Biochemist: A loop tryptophan stands out at this site on a bacterial octanoyltransferase, our target for a 93-residue helical minibinder.

The target sequence is: MIQPVSLEFVPGPSGLEVKYAAVMDYLSIWQAMKAFTASRTQNTPDEIWLLQHWPVYTQGVAGKPEHLLCNPGIPVVRTDRGGQITYHGPGQIIAYLLLDMRRLKLGVRDLVRKMEGAVVDLLDEYRVNACGDEDAPGVYVGGAKIAALGLKIKNGCCYHGLALNVSMDLAPFMAINPCGYTGLRVTQTSDLGITDELETLQGKLAEKLKARLKQ

The starting binder is: SNNPDEPTVEELEEFIEQLKIQLEFLKRYLPKLIRDKAAIKKAGPGVLSPAEKKKALRKIRNLIKMIKQYIIIVKQLIAVFEAQLEAVKARNQ

Structure prediction before any mutation:
């Protein structure tokens, strides 16, 4: 007589840790992400890092120096993420995703959709309609960009992530477009009537990211 | 050195240079924040409501506090990485 087998645990996305920091240096955090990714083993938990950066332009692998005009003296860092040039500064939520994509069985396009979806889900709590764009990755409200995305994949593991505009100085984005030209428009949650503090929105974004990664 | 986890001389030199560029920017950015704070304090109720002014002052005061601490940290990081650079150079001889 064979006894019934014991219940089998199916691990969920266990080992996903959420970590918070304050306003941080881009170079230091970029080095930390590379070091974390280089030291990963099969047992290393996935992480989400939520933070802000001091003012910096980052130029991804598709970025070109001529796309930055009228720079008011903000440092420019050529970085290894996908995408073109963007700006980070106080009042912008940074969410870095340090994931083993093979273990999660995720492709890059699926991860990008989950990141966009998390931001859309967050804004939906405030009845703000947002969407991705099939031709211009990011999250948009009424055609204005509210979040930028970019990733690096190395040995099936990712780092970098997304930047969500909350209550920041938007003027540095104008240097990415020609002065006085109405090219890429940007917006932020505080300009859309969302009054919750950045720290509250960080926590909600973390929960939306976790929910989307479980799918 | 042949340690794959240890940065090369070139990597350390580049990182130190970028930290120095960041430090020079922060030295210009702090006075800008101080001027912005003064402008917020001077704003009349027709420009900023009392509630808006209170919120803006809280945010800018916190930011000024943080950047002062960060300038100190960046100076310390430069010193630490310069010492590491000298150690790596010594091992490569």
């Amino acid at each position: 007589m064979i006894q019934p087998v014991s219940l089998e645990f199916v691990p969920g996305p266990s080992g996903l840790e959420v970590k918070y920091a304050a306003v941080m240096d881009y170079l230091s955090i970029w080095q930390a992400m590379k070091a974390f990714t280089a030291s990963r083993t099969q047992n290393t938990p996935d992480e989400i890092w939520l933070l802000q950066h001091w003012p910096v332009y980052t130029q991804g692998v598709a970025g070109k120096p001529e796309h930055l005009l009228c720079n008011p003296g903000i440092p420019v860092v050529r970085t290894d993420r996908g995408g073109q040039i963007t700006y980070h500064g106080p009042g912008q939520i940074i969410a870095y995703l340090l994931l083993d994509m093979r273990r999660l069985k995720l492709g890059v396009r699926d991860l990008v959709r989950k990141m966009e979806g998390a931001v859309v889900d967050l804004l939906d709590e405030y009845r703000v309609n947002a969407c991705g764009d099939e031709d211009a990755p990011g999250v948009y409200v009424g055609g204005a960009k509210i979040a930028a995305l970019g990733l690096k994949i190395k040995n099936g593991c990712c780092y970098h992530g997304l930047a969500l505009n909350v209550s920041m100085d938007l003027a540095p984005f104008m240097a990415i477009n020609p002065c006085g030209y109405t090219g890429l428009r940007v917006t932020q949650t505080s300009d859309l009537g969302i009054t919750d503090e950045l720290e509250t929105l960080q926590g909600k974004l973390a929960e939306k990211l976790k929910a989307r990664l479980k799918q | 050195s042949n340690n794959p986890d240890e940065p090369t001389v070139e990597e350390l030199e580049e990182f130190i240079e970028q930290l120095k560029i960041q430090l020079e920017f922060l030295k210009r950015y702090l006075p800008k924040l101080i001027r912005d704070k003064a402008a917020i304090k001077k704003a009349g109720p027709g420009v900023l409501s009392p509630a808006e002014k209170k919120k803006a002052l809280r945010k800018i005061r916190n930011l000024i506090k943080m950047i002062k601490q960060y300038i100190i940290i960046v100076k310390q990081l430069i010193a630490v990485f310069e010492a590491q650079l000298e150690a790596v150079k010594a091992r490569n001889q």

Structural biologist: That is target W54, at a site that also includes D25, P55 and P75. Every structure and binding effect we discuss is computed, so none should be taken as an experimental result.

Biochemist: How does the binder's F25V/Y70K variant compare with the start, our first baseline?

Structural biologist: It is predicted to bind far more weakly. In the baseline, F25 on the first helix covers target P55, G73, I74 and P75, while Y70 on the second lies against target W54 and hydrogen-bonds to D25. The variant cannot be placed reliably, and this step does not separate the two substitutions.

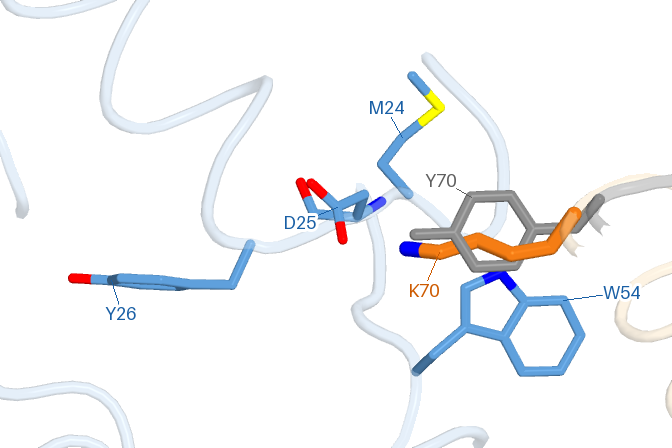
Y70K overlaid on the earlier pose, with the old side chain gray, the new one orange, and target M24, D25, Y26 and W54 blue. Each close-up shows one of several predicted models, with close polar atoms joined by dashes; the description keeps to bonds found in a majority of the models.

Biochemist: Should I expect F15M/M66R to leave binding intact, or change it?

Structural biologist: Expect a change for the worse. Binder position 15 trades target L27 for I2, and position 66 trades target V23 for A22 while staying on W54. Losing a ring or placing a charge in that greasy patch could be responsible.

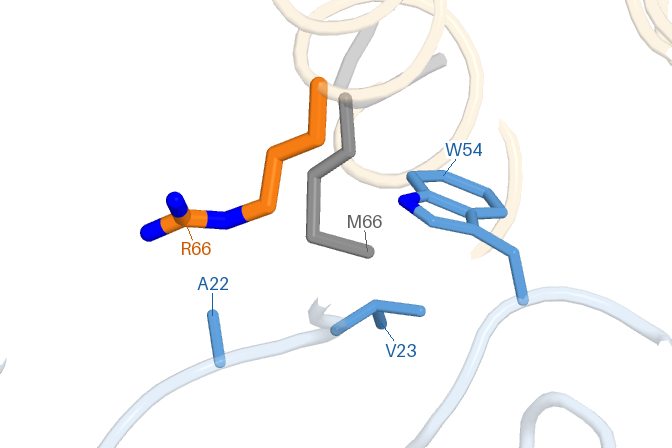
M66R beside target A22, V23 and W54.

Biochemist: Could Q22M cost the binder some of its grip?

Structural biologist: Yes, the predicted grip loosens greatly on this baseline. Binder Q22 only grazes target D25 and P75, yet the methionine variant has no dependable pose. Such light contacts do not explain the loss.

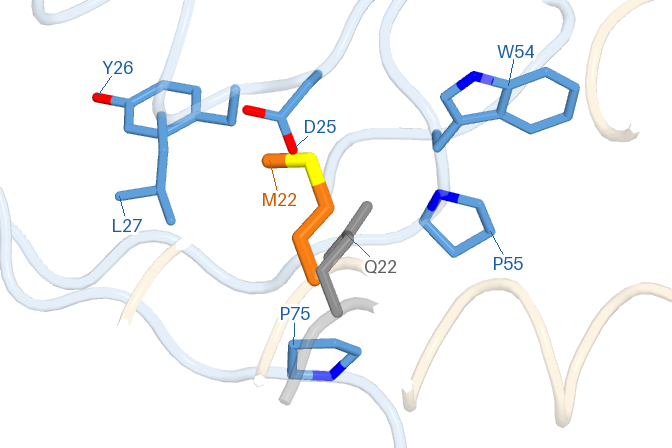
Q22M overlaid on the earlier pose, near target D25, L27, W54 and P75.

Biochemist: Describe how Y70L binds compared with the baseline.

Structural biologist: Far more weakly, by prediction, and its placement is uncertain. Leucine is hydrophobic but cannot replace the tyrosine's hydrogen bond to target D25, so this spot may need a polar group.

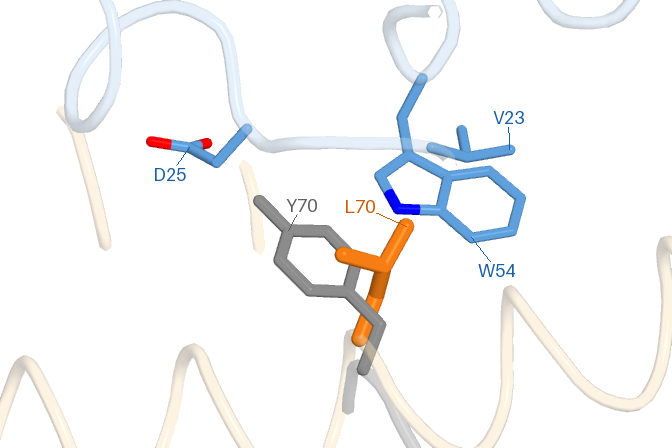
Y70L overlaid on the earlier pose, with target V23, D25 and W54.

Biochemist: Does L63P leave binding intact, or change it?

Structural biologist: It changes predicted binding greatly, for the worse. Binder L63 rests against target W54 and P90, and with proline no convincing complex emerges. Proline lacks the backbone hydrogen a helix relies on, so it probably distorts the second helix.

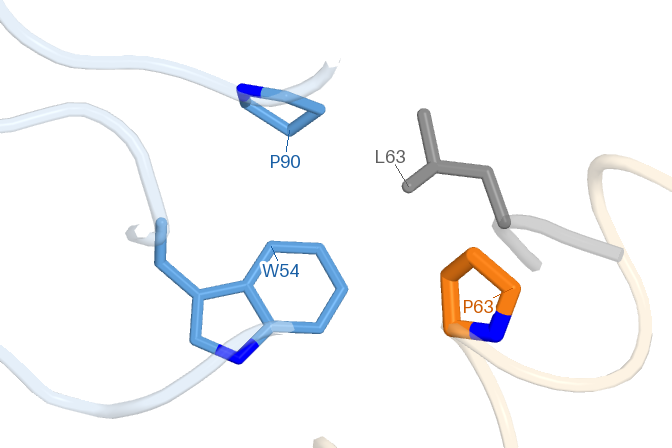
L63P next to target W54 and P90.

Biochemist: Could M66Y cost any grip?

Structural biologist: No, the modelled grip tightens, and this becomes the baseline. Methionine touches target V23 and W54, whereas tyrosine keeps only W54. Elsewhere, binder L26 reaches W54, and binder Y70 adds contact with target M24 and a hydrogen bond to the D25 backbone. The ring may help seat both helices around the tryptophan.

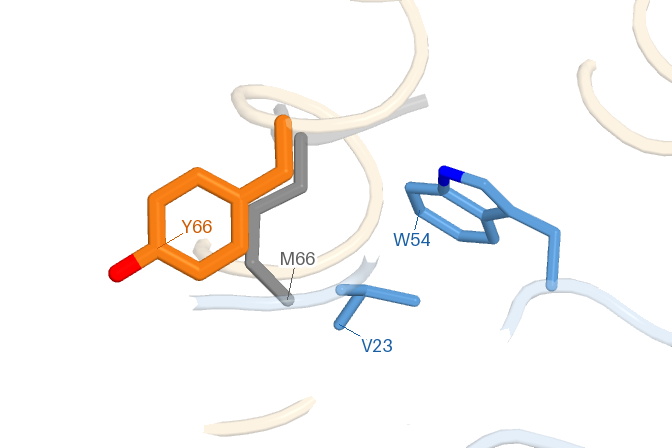
M66Y with target V23 and W54.

Biochemist: How does Q22M/I67A compare with that new baseline?

Structural biologist: It is predicted to bind more tightly, so both substitutions carry forward. Binder M22 settles against target D25, which glutamine only brushes, and A67 keeps isoleucine's contact with target W54 using less bulk. Since Q22M alone fares badly on the starting design, its effect may depend on binder Y66 or A67, or the alanine may supply the gain.

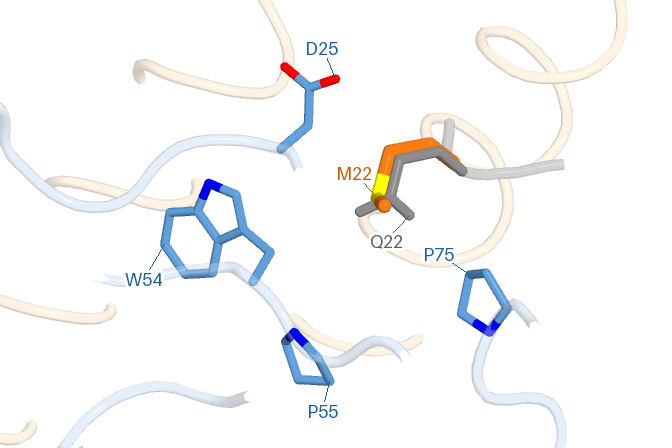
Q22M among target D25, W54, P55 and P75.

Biochemist: Should I expect K59I to change binding?

Structural biologist: Yes, expect it to become much worse. Binder K59 hydrogen-bonds to target S167, while isoleucine finds no lasting partner. Although binder M22 gains target P75, that apparently cannot make up for losing a long, polar side chain here.

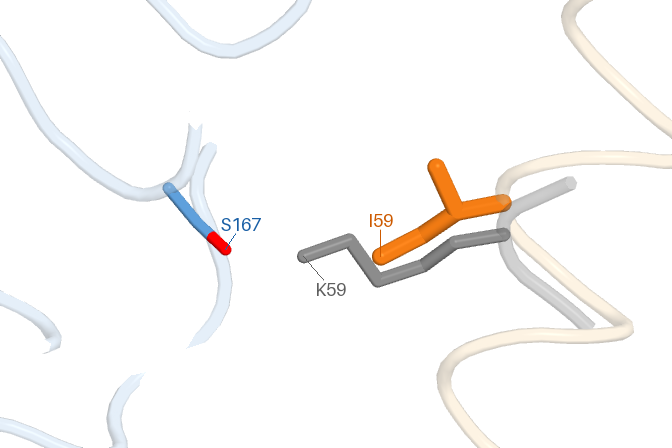
K59I near target S167.

Biochemist: Could D5W/K55E cost some grip?

Structural biologist: Yes, the computed grip loosens. Binder D5, in a loop, shares a backbone hydrogen bond with target M1, whereas tryptophan merely skims target Q31. Binder K55 hydrogen-bonds to the target's T195 backbone and forms a salt bridge with E197, where glutamate brings like charges together. Binder P7 and L77 also lose target I2 and V5, respectively. Repulsion is plausible, but this step does not isolate it.

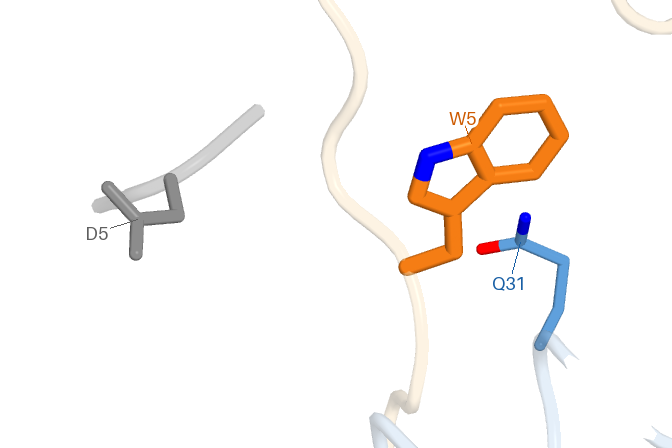
D5W near target Q31, with the old binder overlaid on the new pose.

Biochemist: Describe how R58F/L63D compares with the baseline.

Structural biologist: Predicted binding is far weaker, with no trustworthy pose. Phenylalanine cannot keep binder R58's salt bridge to target E197, and aspartate puts a charge where L63 meets the nonpolar faces of target W54 and P90. Either could be costly.

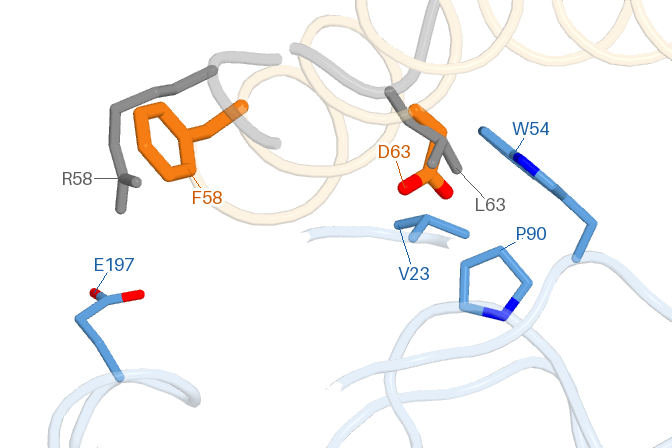
R58F/L63D with target V23, W54, P90 and E197.

Biochemist: Would F81N leave binding intact, or change it?

Structural biologist: It leaves predicted binding about intact, and the baseline stays. Binder F81 lies along target I2, Q3, P4 and V5, while asparagine hydrogen-bonds to the I2 backbone. Binder D5, P7 and F15 lose contacts with target M1 or I2, suggesting that this end of the target contributes little.

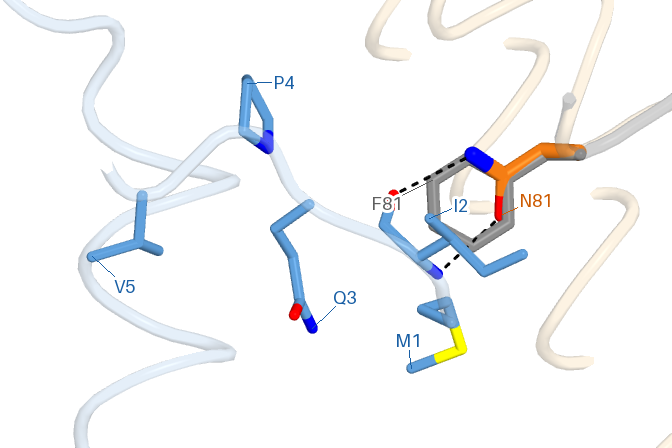
F81N alongside target M1, I2, Q3, P4 and V5.

Biochemist: Could F25I/L63H cost the binder some grip?

Structural biologist: Yes, the predicted grip loosens sharply, and the pose is unresolved. Isoleucine removes the flat ring lying against target P55 and P75, and histidine brings polarity to the leucine's place by target W54 and P90. Their separate effects are unknown.

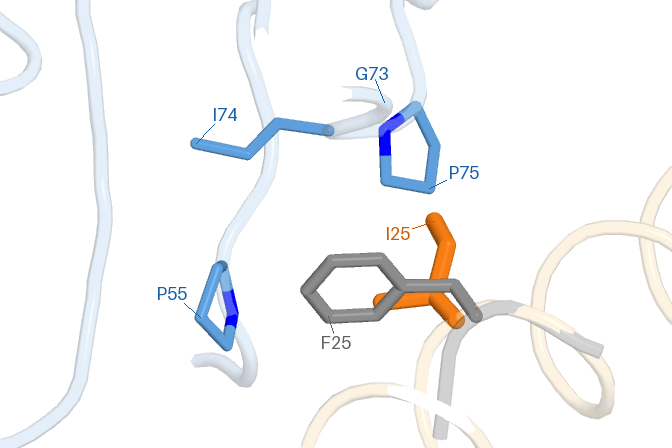
F25I overlaid on the earlier pose, with target P55, G73, I74 and P75.

Biochemist: How does Y70F bind relative to the baseline?

Structural biologist: Far more weakly, in the prediction. The ring still contacts target D25 and W54, and binder M22 gains target P75. However, the contact with target M24 goes, as do the hydrogen bonds to D25's side chain and backbone. Only the hydroxyl is removed, which points to those bonds as important.

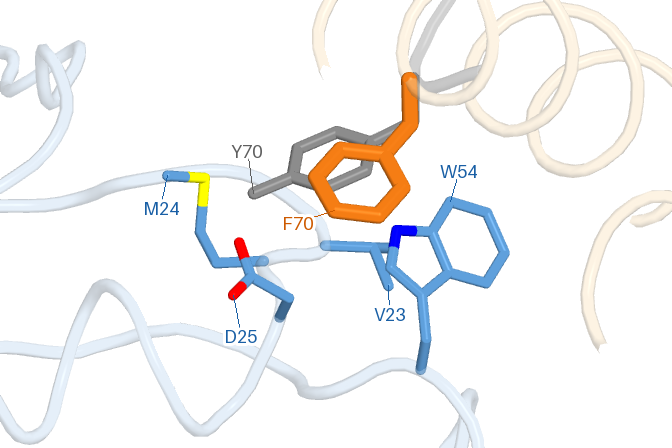
Y70F beside target V23, M24, D25 and W54.

Biochemist: Should I expect Y70S to leave binding intact, or change it?

Structural biologist: Expect a change for the better, and it joins the baseline. Serine gives up tyrosine's bonds to target D25, but hydrogen-bonds to target W54 and the V23 backbone while still nestling against W54. The pose shifts: binder M22 gains target L27 and P75, and binder L33 reaches W54, while binder D5, F15 and F25 lose target M1, I2 and G73, respectively. A well-placed hydroxyl seems to matter more here than a ring.

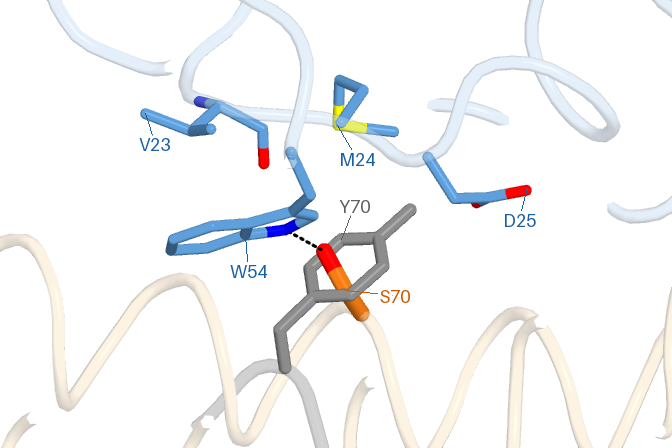
Y70S beside target V23, M24, D25 and W54.

Biochemist: Could A67M cost any grip?

Structural biologist: No, the modelled grip stays about as before, and the baseline keeps alanine. Both side chains touch target W54, so the extra bulk appears tolerated without adding much.

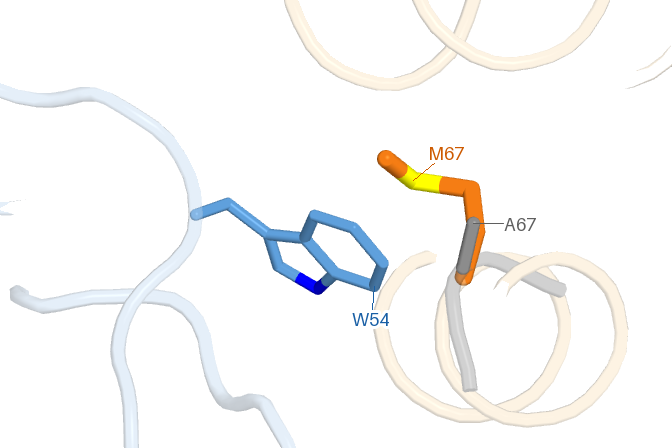
A67M against target W54.

Biochemist: Which design ranks best overall?

Structural biologist: The one carrying Q22M/M66Y/I67A/Y70S. It is predicted to bind far better than the start, with a confidently modelled interface.

Its sequence is: SNNPDEPTVEELEEFIEQLKIMLEFLKRYLPKLIRDKAAIKKAGPGVLSPAEKKKALRKIRNLIKYAKQSIIIVKQLIAVFEAQLEAVKARNQ

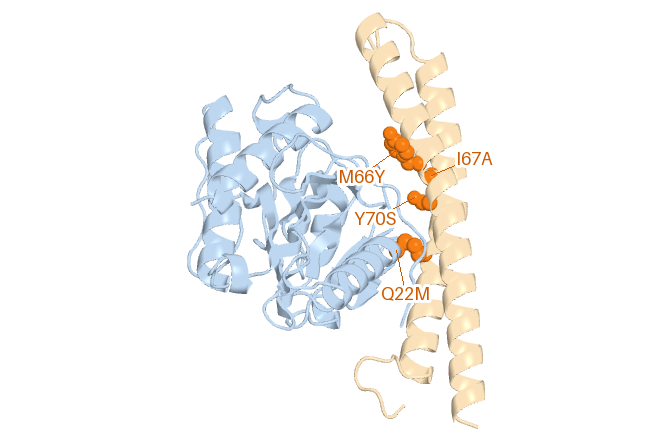
The final complex, with the target pale blue, the binder pale orange, and side chains that differ from the start as orange spheres.

Biochemist: So what does this target want from a binder?

Structural biologist: The predictions favor surrounding target W54 with nonpolar and aromatic side chains, here binder L26, Y29, L33, L63 and Y66, with alanine sufficient at 67. Binder position 70 does best with a hydroxyl, especially serine's. On the first helix, F15, L19 and M22 cover target L27, though M22 is favored only in combination. Binder F25 lies against target P55 and P75, and binder K55 and K59 complement target E197.

They disfavor leucine or phenylalanine at binder position 70, proline at 63 and isoleucine at 59. Smaller branched residues at 25, polar ones at 63, arginine at 66 and an acid at 55 also look risky, though that evidence comes only from paired substitutions.